# Reshaping a helical minibinder against Gp13

The starting design is a 63-residue minibinder with three helices. It has no settled place on its target, Gp13: the modelled complex leaves its position uncertain.

Target sequence: MSKINAKEVIATILSELLKDKTIAKFGTDYPTTWNQFPLVIYRTADKPLAVDSDKLELRTEWNITLEIYHQSTVTQIAQQIVDRLSAIGFLCALTDANTAGLKRVICTASGVVDNATKHVYHK

Starting binder: SMEIMAAYRKVMALLEESGDEKLKKQFLEGLRESIEDGESDKAILIQINMGIMRAEEVIAAQQ

Predicted structure:
Amino acid sequence: MSKINAKEVIATILSELLKDKTIAKFGTDYPTTWNQFPLVIYRTADKPLAVDSDKLELRTEWNITLEIYHQSTVTQIAQQIVDRLSAIGFLCALTDANTAGLKRVICTASGVVDNATKHVYHK
Amino acid sequence: SMEIMAAYRKVMALLEESGDEKLKKQFLEGLRESIEDGESDKAILIQINMGIMRAEEVIAAQQ
């Protein structure tokens, strides 16, 4: 049974937003030029919470950070991302964090993935 | 402009303080590309201000 990868989940969500032109660019690294908006930068971290006797990872804690940048309002973009992540089972929080003359919202999301069932729950 | 020059001096001081030569090189390369592409003064200022944010993050992480 393979473990779920929350990084792939986020990339799928953002790819859908890119396809419908809700965002112009996303990635895991800051861009070299800041000229495409709306922009989403995301990072993930995972930590095993349970491993069986065969060292198979049974549950994985995931922490996700997204930074959403735009020259105008980011509120609806941030809410769309939160809605999709919350529907999966992640616990999300939004923080307004404007910087550098840009509108920015930071979204944090956390959850525990049961690798057998693919269900996400929060602690 | 005076605003761009002030921001540039600030980002260069912060990049030097950070000691992060990779970040400094990436910032200068990105800024050069933006200038060569004829981006507006507003876009150039955003570019520099993002460099400031990144340099400040690196410096804070060293503490």

Every structure here is computed, and every effect on binding comes from scoring a predicted interface, not from measurement. Each step makes one or more changes to the parent, the best design so far, and compares the result with it. Changes are always in the binder.

## Step 1: I46→L, N49→F, M50→D

All three positions lie on helix 3, and with the parent unplaced, none has dependable contacts. The variant scores below the parent and is dropped. Its position is also uncertain, so the contacts offer no explanation.

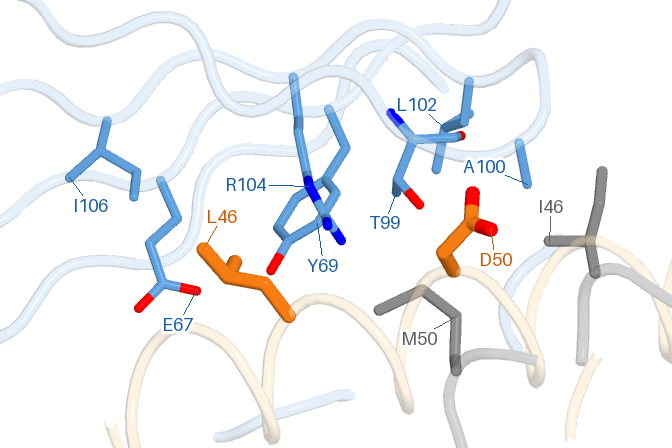
M50→D and I46→L near target Y69, T99, A100 and L102, with old side chains gray, new ones orange and target residues blue. Throughout, dashed lines are the polar contacts of just the one model drawn; some don't hold up in repeat predictions, and the text doesn't count them.

## Step 2: M50→V

A long, flexible methionine on helix 3, with no known partner, becomes a short, branched valine. Predicted affinity rises, and this variant becomes the parent.

The binder now docks confidently, with V50 against target W34 and helices 2 and 3 facing Gp13. A compact hydrophobic group probably fits beside the tryptophan ring while letting neighboring residues reach the surface.

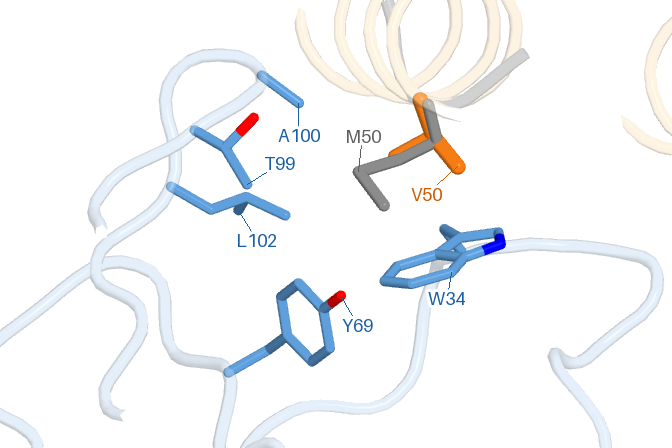
M50→V with target W34, Y69, T99, A100 and L102.

## Step 3: K10→R

K10, on helix 1, has no lasting contact with Gp13. The change is predicted to be neutral, and the parent stays. Arginine keeps the positive charge and likewise finds no partner on the target.

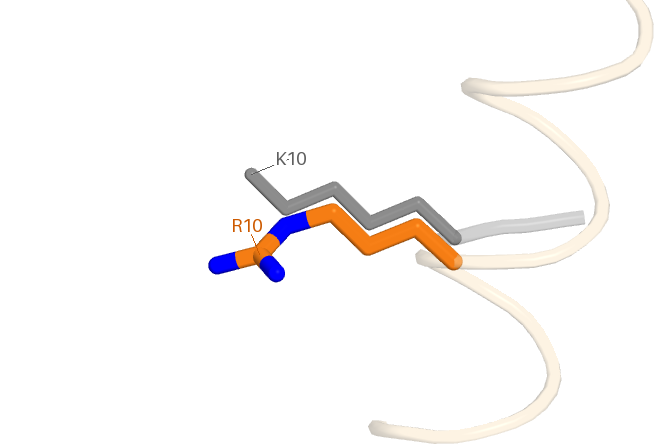
K10→R, with no target residue near enough to draw.

## Step 4: G30→K, E33→K, V50→T

On helix 2, G30 grazes target T32 and T33, and E33 rests against target T33. V50 meets target W34. Predicted affinity falls sharply, so the changes are discarded.

The binder no longer docks reliably. Threonine has valine's shape but puts a hydroxyl into a hydrophobic contact, while lysine adds bulk where glycine lay close to the target. Either could be responsible, as could the charge reversal.

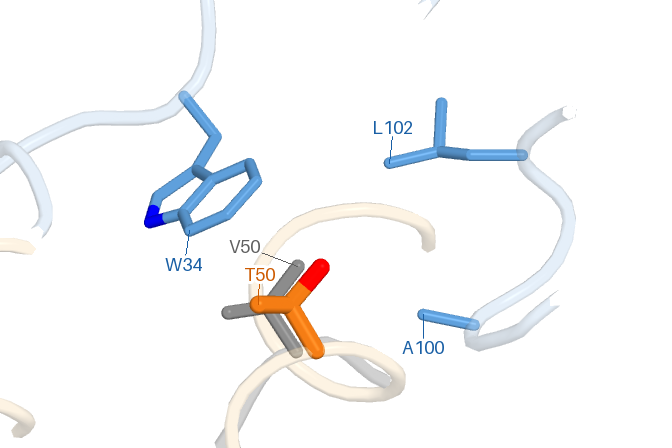
V50→T, laid onto the parent's pose, with target W34, A100 and L102.

## Step 5: E33→W, I46→E, E57→G

E33 contacts target T33, I46 packs against target Q71 and L102, and E57, on helix 3, brushes target Y30 and R104. This combination scores far below the parent and is set aside.

Its placement becomes uncertain. A carboxylate beside the target's leucine is a plausible cause, though tryptophan's bulk and glycine's tendency to loosen a helix may also matter.

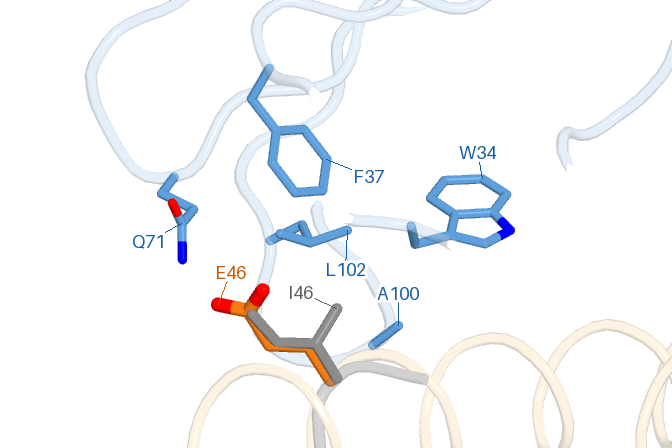
I46→E, laid onto the parent's pose, with target W34, F37, Q71 and L102.

## Step 6: K42→R, Q47→L, N49→Q

Along helix 3, K42 just reaches target Q71 and N49 lies against target A100. Q47 hydrogen-bonds to the backbone of target T32 and W34 and leans on target T33. The set is predicted to be strongly deleterious and is not kept.

No dependable pose remains. Leucine's side chain cannot form hydrogen bonds, so losing that anchor is a likely contributor, although it is not tested alone.

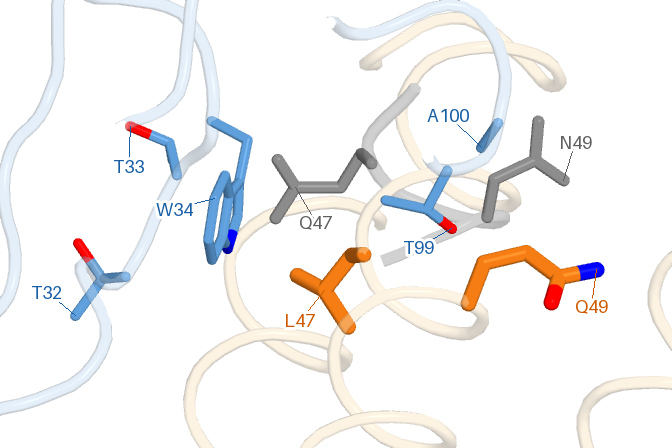
Q47→L and N49→Q with target T32, T33, W34, T99 and A100.

## Step 7: E33→D, I46→L, M53→L

These conservative substitutions affect E33, which contacts target T33; I46, against target Q71 and L102; and M53, on helix 3 against target T99. By the score the variant is much inferior, and the parent is retained.

The docking is again uncertain. Charge and hydrophobic character are preserved, which suggests that length or branching matters at one or more of these positions.

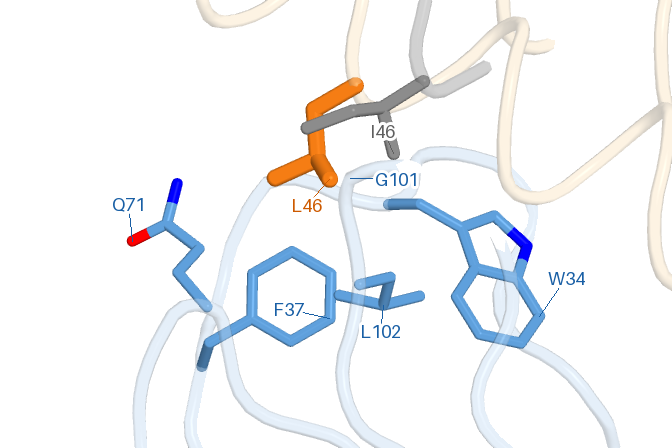
I46→L with target W34, F37, Q71 and L102.

## Step 8: G30→Y, Q47→F, M53→L

G30 skims target T32 and T33, Q47 bonds to the backbone of the same loop, and M53 meets target T99. Predicted affinity falls steeply, and none of the changes is kept.

The binder has no clear position. The aromatic rings may crowd the loop, and phenylalanine cannot replace glutamine's hydrogen bonds. M53→L has now appeared in two poorly scoring variants, but never by itself.

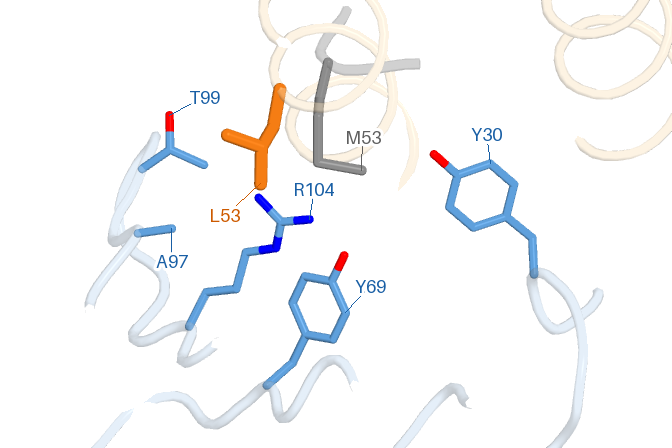
M53→L with target Y30, Y69, T99 and R104.

## Step 9: S34→P, Q47→N

S34, on helix 2, makes only glancing contact with target T33. Q47 rests on that threonine and bonds to the backbone of target T32 and W34. The pair scores far above the parent, and both changes are carried forward.

P34 now packs against target T33. N47 keeps the backbone bond to target W34 and also packs against that residue. Elsewhere, binder E29 settles on target T32 and the backbone of binder G30 hydrogen-bonds to target T33, while a hydrogen bond from binder E39 to target N35 is lost.

The shorter amide may let helix 2 approach the loop, with proline's ring supplying a nonpolar surface. The credit belongs to the pair.

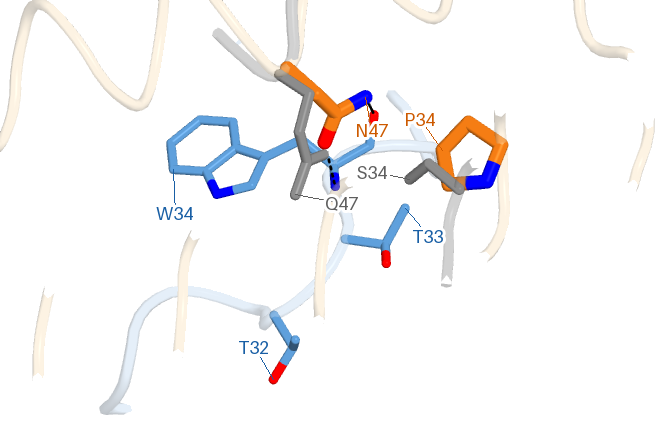
Q47→N and S34→P with target T32, T33 and W34.

## Step 10: K42→E

This reverses the charge of a residue that only brushes target Q71. The score is essentially unchanged, so the parent keeps K42. Glutamate makes the same faint contact, and charge appears to matter little at this edge.

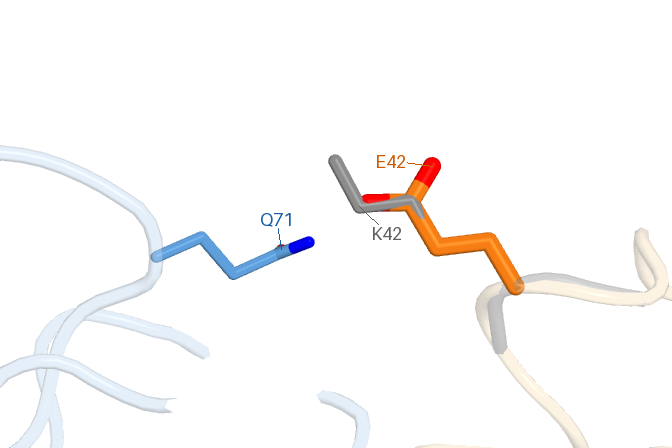
K42→E with target Q71.

## Step 11: N47→Q, R54→N, E57→R

N47 bonds to and packs against target W34. Farther along helix 3, R54 lies on target Y30, which E57 grazes. Together the changes are predicted to be highly deleterious, and the parent stands.

Q47 resumes its earlier contacts with the target loop but does not pack on W34. N54 hardly reaches target Y30. R57 packs against that tyrosine and hydrogen-bonds to it, yet brings a positive charge close to target R104. Repulsion and lost packing probably outweigh the new bond.

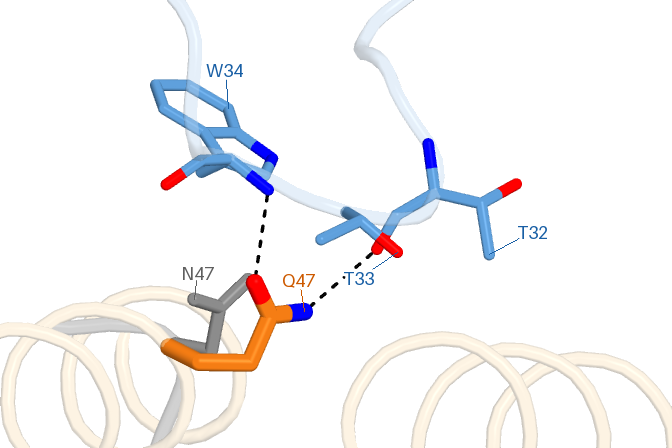
N47→Q with target T32, T33 and W34.

## Step 12: E3→K

E3, near the start of helix 1, makes no persistent contact with the target. Predicted affinity holds level, and the change is not adopted. Lysine also stays clear of Gp13, which likely explains why the reversed charge goes unnoticed.

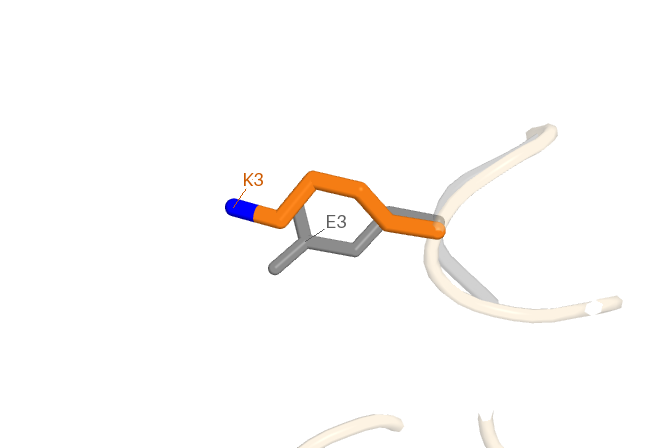
E3→K, with no target residue close enough to show.

## Step 13: E29→Y, N49→V, R54→V

Each old residue packs on the target: E29 on T32, N49 on A100 and R54 on Y30. The variant is far inferior by the score and is discarded.

It cannot be placed with confidence. Valine lacks arginine's reach, and adding β-branched residues may weaken helix 3, though tyrosine could also interfere. Greater hydrophobicity does not ensure a better fit.

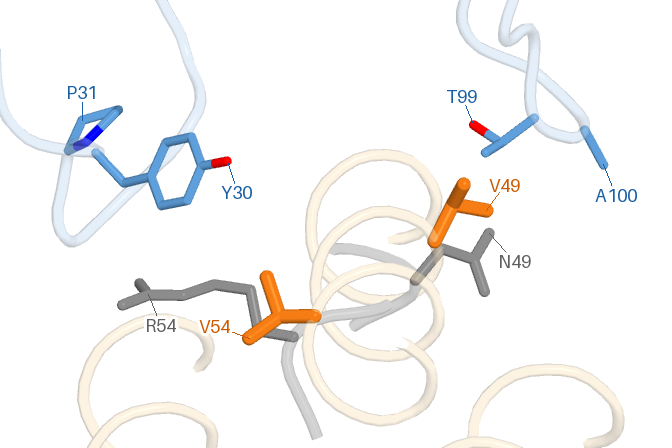
R54→V and N49→V with target Y30, P31, T99 and A100.

## Step 14: E36→R

E36 lies on helix 2 without a steady partner on Gp13. The variant scores about the same as the parent, which is kept. Arginine gains no contact either, so even on this helix a position outside the interface seems tolerant.

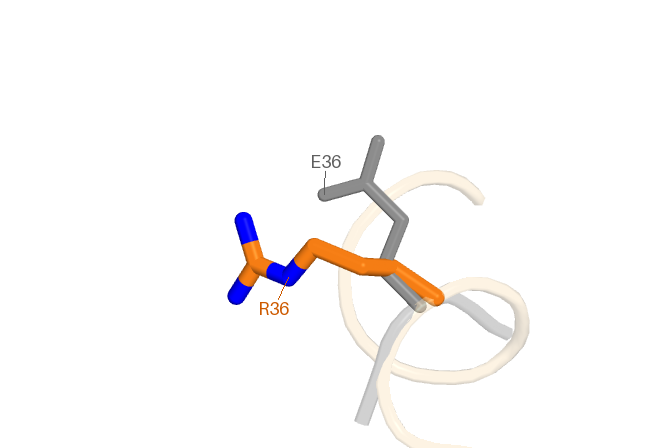
E36→R, with no target residue within drawing range.

## Step 15: K42→E, N47→Q, V50→M

K42 lightly touches target Q71, while N47 and V50 both engage target W34. Predicted affinity falls by a wide margin, and the parent is unchanged.

E42 keeps the faint contact. M50 reaches target W34, Y69 and A100, and Q47 returns to its former bonds, but binder E29 loses its packing on target T32. Since K42→E was neutral alone, the likelier cause is the longer side chains at 47 and 50, which may hold the binder away from the loop.

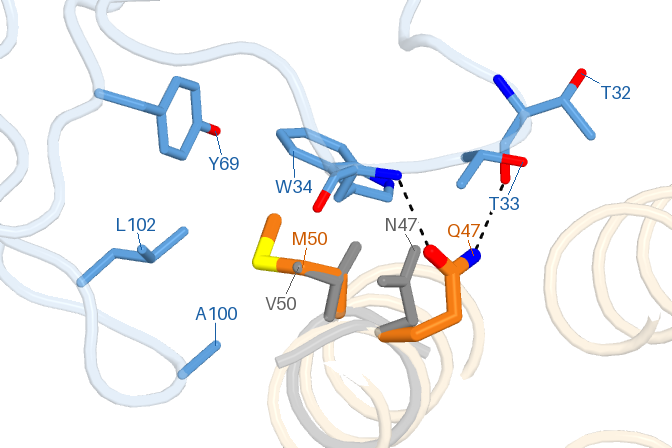
V50→M and N47→Q with target T32, T33, W34, Y69 and A100.

## Step 16: N49→S, V50→A

Both side chains shrink: N49, which sits against target A100, and V50, against target W34. The result scores below the parent and is not carried forward.

S49 packs on target T99 and bonds to the backbone of target A100, while A50 still meets target W34. Binder Q26 gains contact with target T32, and binder M53 with target Y69 and N98, but binder I46 loses target L102. The helix may shift to fill the vacated space, giving up hydrophobic packing that the new contacts do not repay.

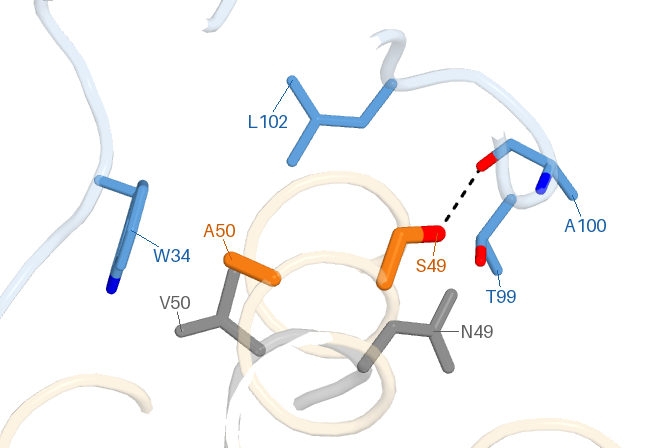
N49→S and V50→A with target W34, T99, A100 and L102.

## Step 17: K10→R, V11→A, E57→D

K10 and V11, on helix 1, have no steady target contact, and E57 grazes target Y30. The set is predicted to be beneficial, and all three changes are kept.

None of the new residues touches Gp13 consistently, so the contacts do not explain the gain. K10→R was neutral in an earlier parent, which hints at the other changes without separating them.

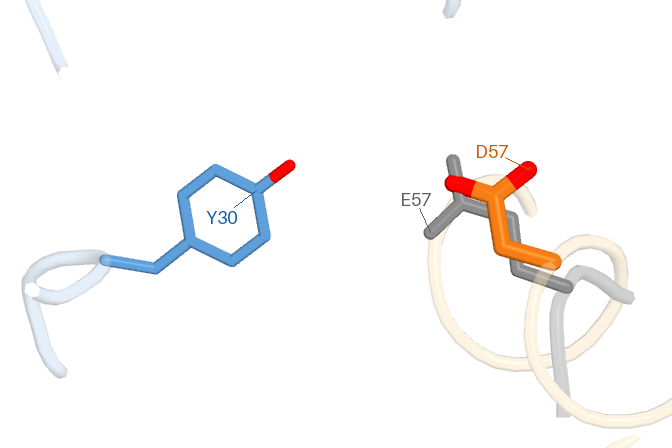
E57→D with target Y30.

## The final design

The best design overall comes from step 17. It carries K10→R, V11→A, S34→P, Q47→N, M50→V and E57→D, scores far above the start and has a confidently predicted interface.

Final binder: SMEIMAAYRRAMALLEESGDEKLKKQFLEGLREPIEDGESDKAILININVGIMRAEDVIAAQQ

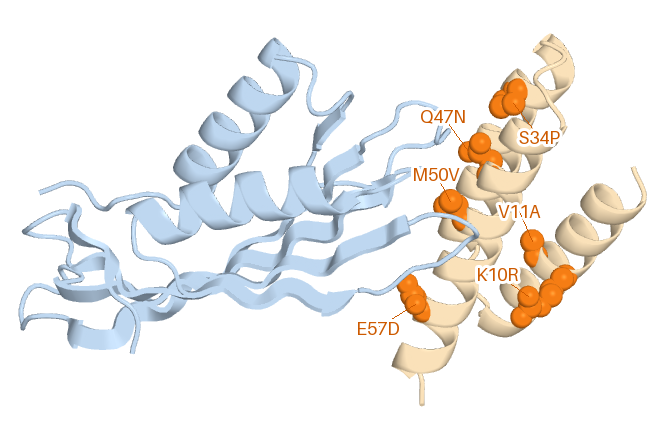
The whole final complex, with the target pale blue, the binder pale orange and side chains that differ from the start as orange spheres.

## What Gp13 wants from a binder

The predictions favor a close fit around target W34. They prefer a compact hydrophobic valine at binder position 50, the only change shown to help by itself, and a short amide at 47 that bonds to the tryptophan's backbone. On helix 2, the favored design sets E29 against target T32, and G30 and P34 against target T33, with glycine leaving room for a backbone hydrogen bond.

Helix 3 supplies the rest. Branched, hydrophobic I46 covers target F37, Q71 and L102, and small, polar N49 meets target A100. Flexible M53 spans target W34, T99 and A100, and long R54 lies on target Y30. These residues were only replaced in combinations, so their individual requirements are less certain.

With the same caution, the predictions disfavor polar or charged groups at binder positions 46 and 50, longer side chains at 47 and 50, bulk at 30, and positive charge near target R104. Swaps of charged residues at binder positions 3, 10, 36 and 42 make little difference. Throughout, a snug fit is favored over simply touching more of the target.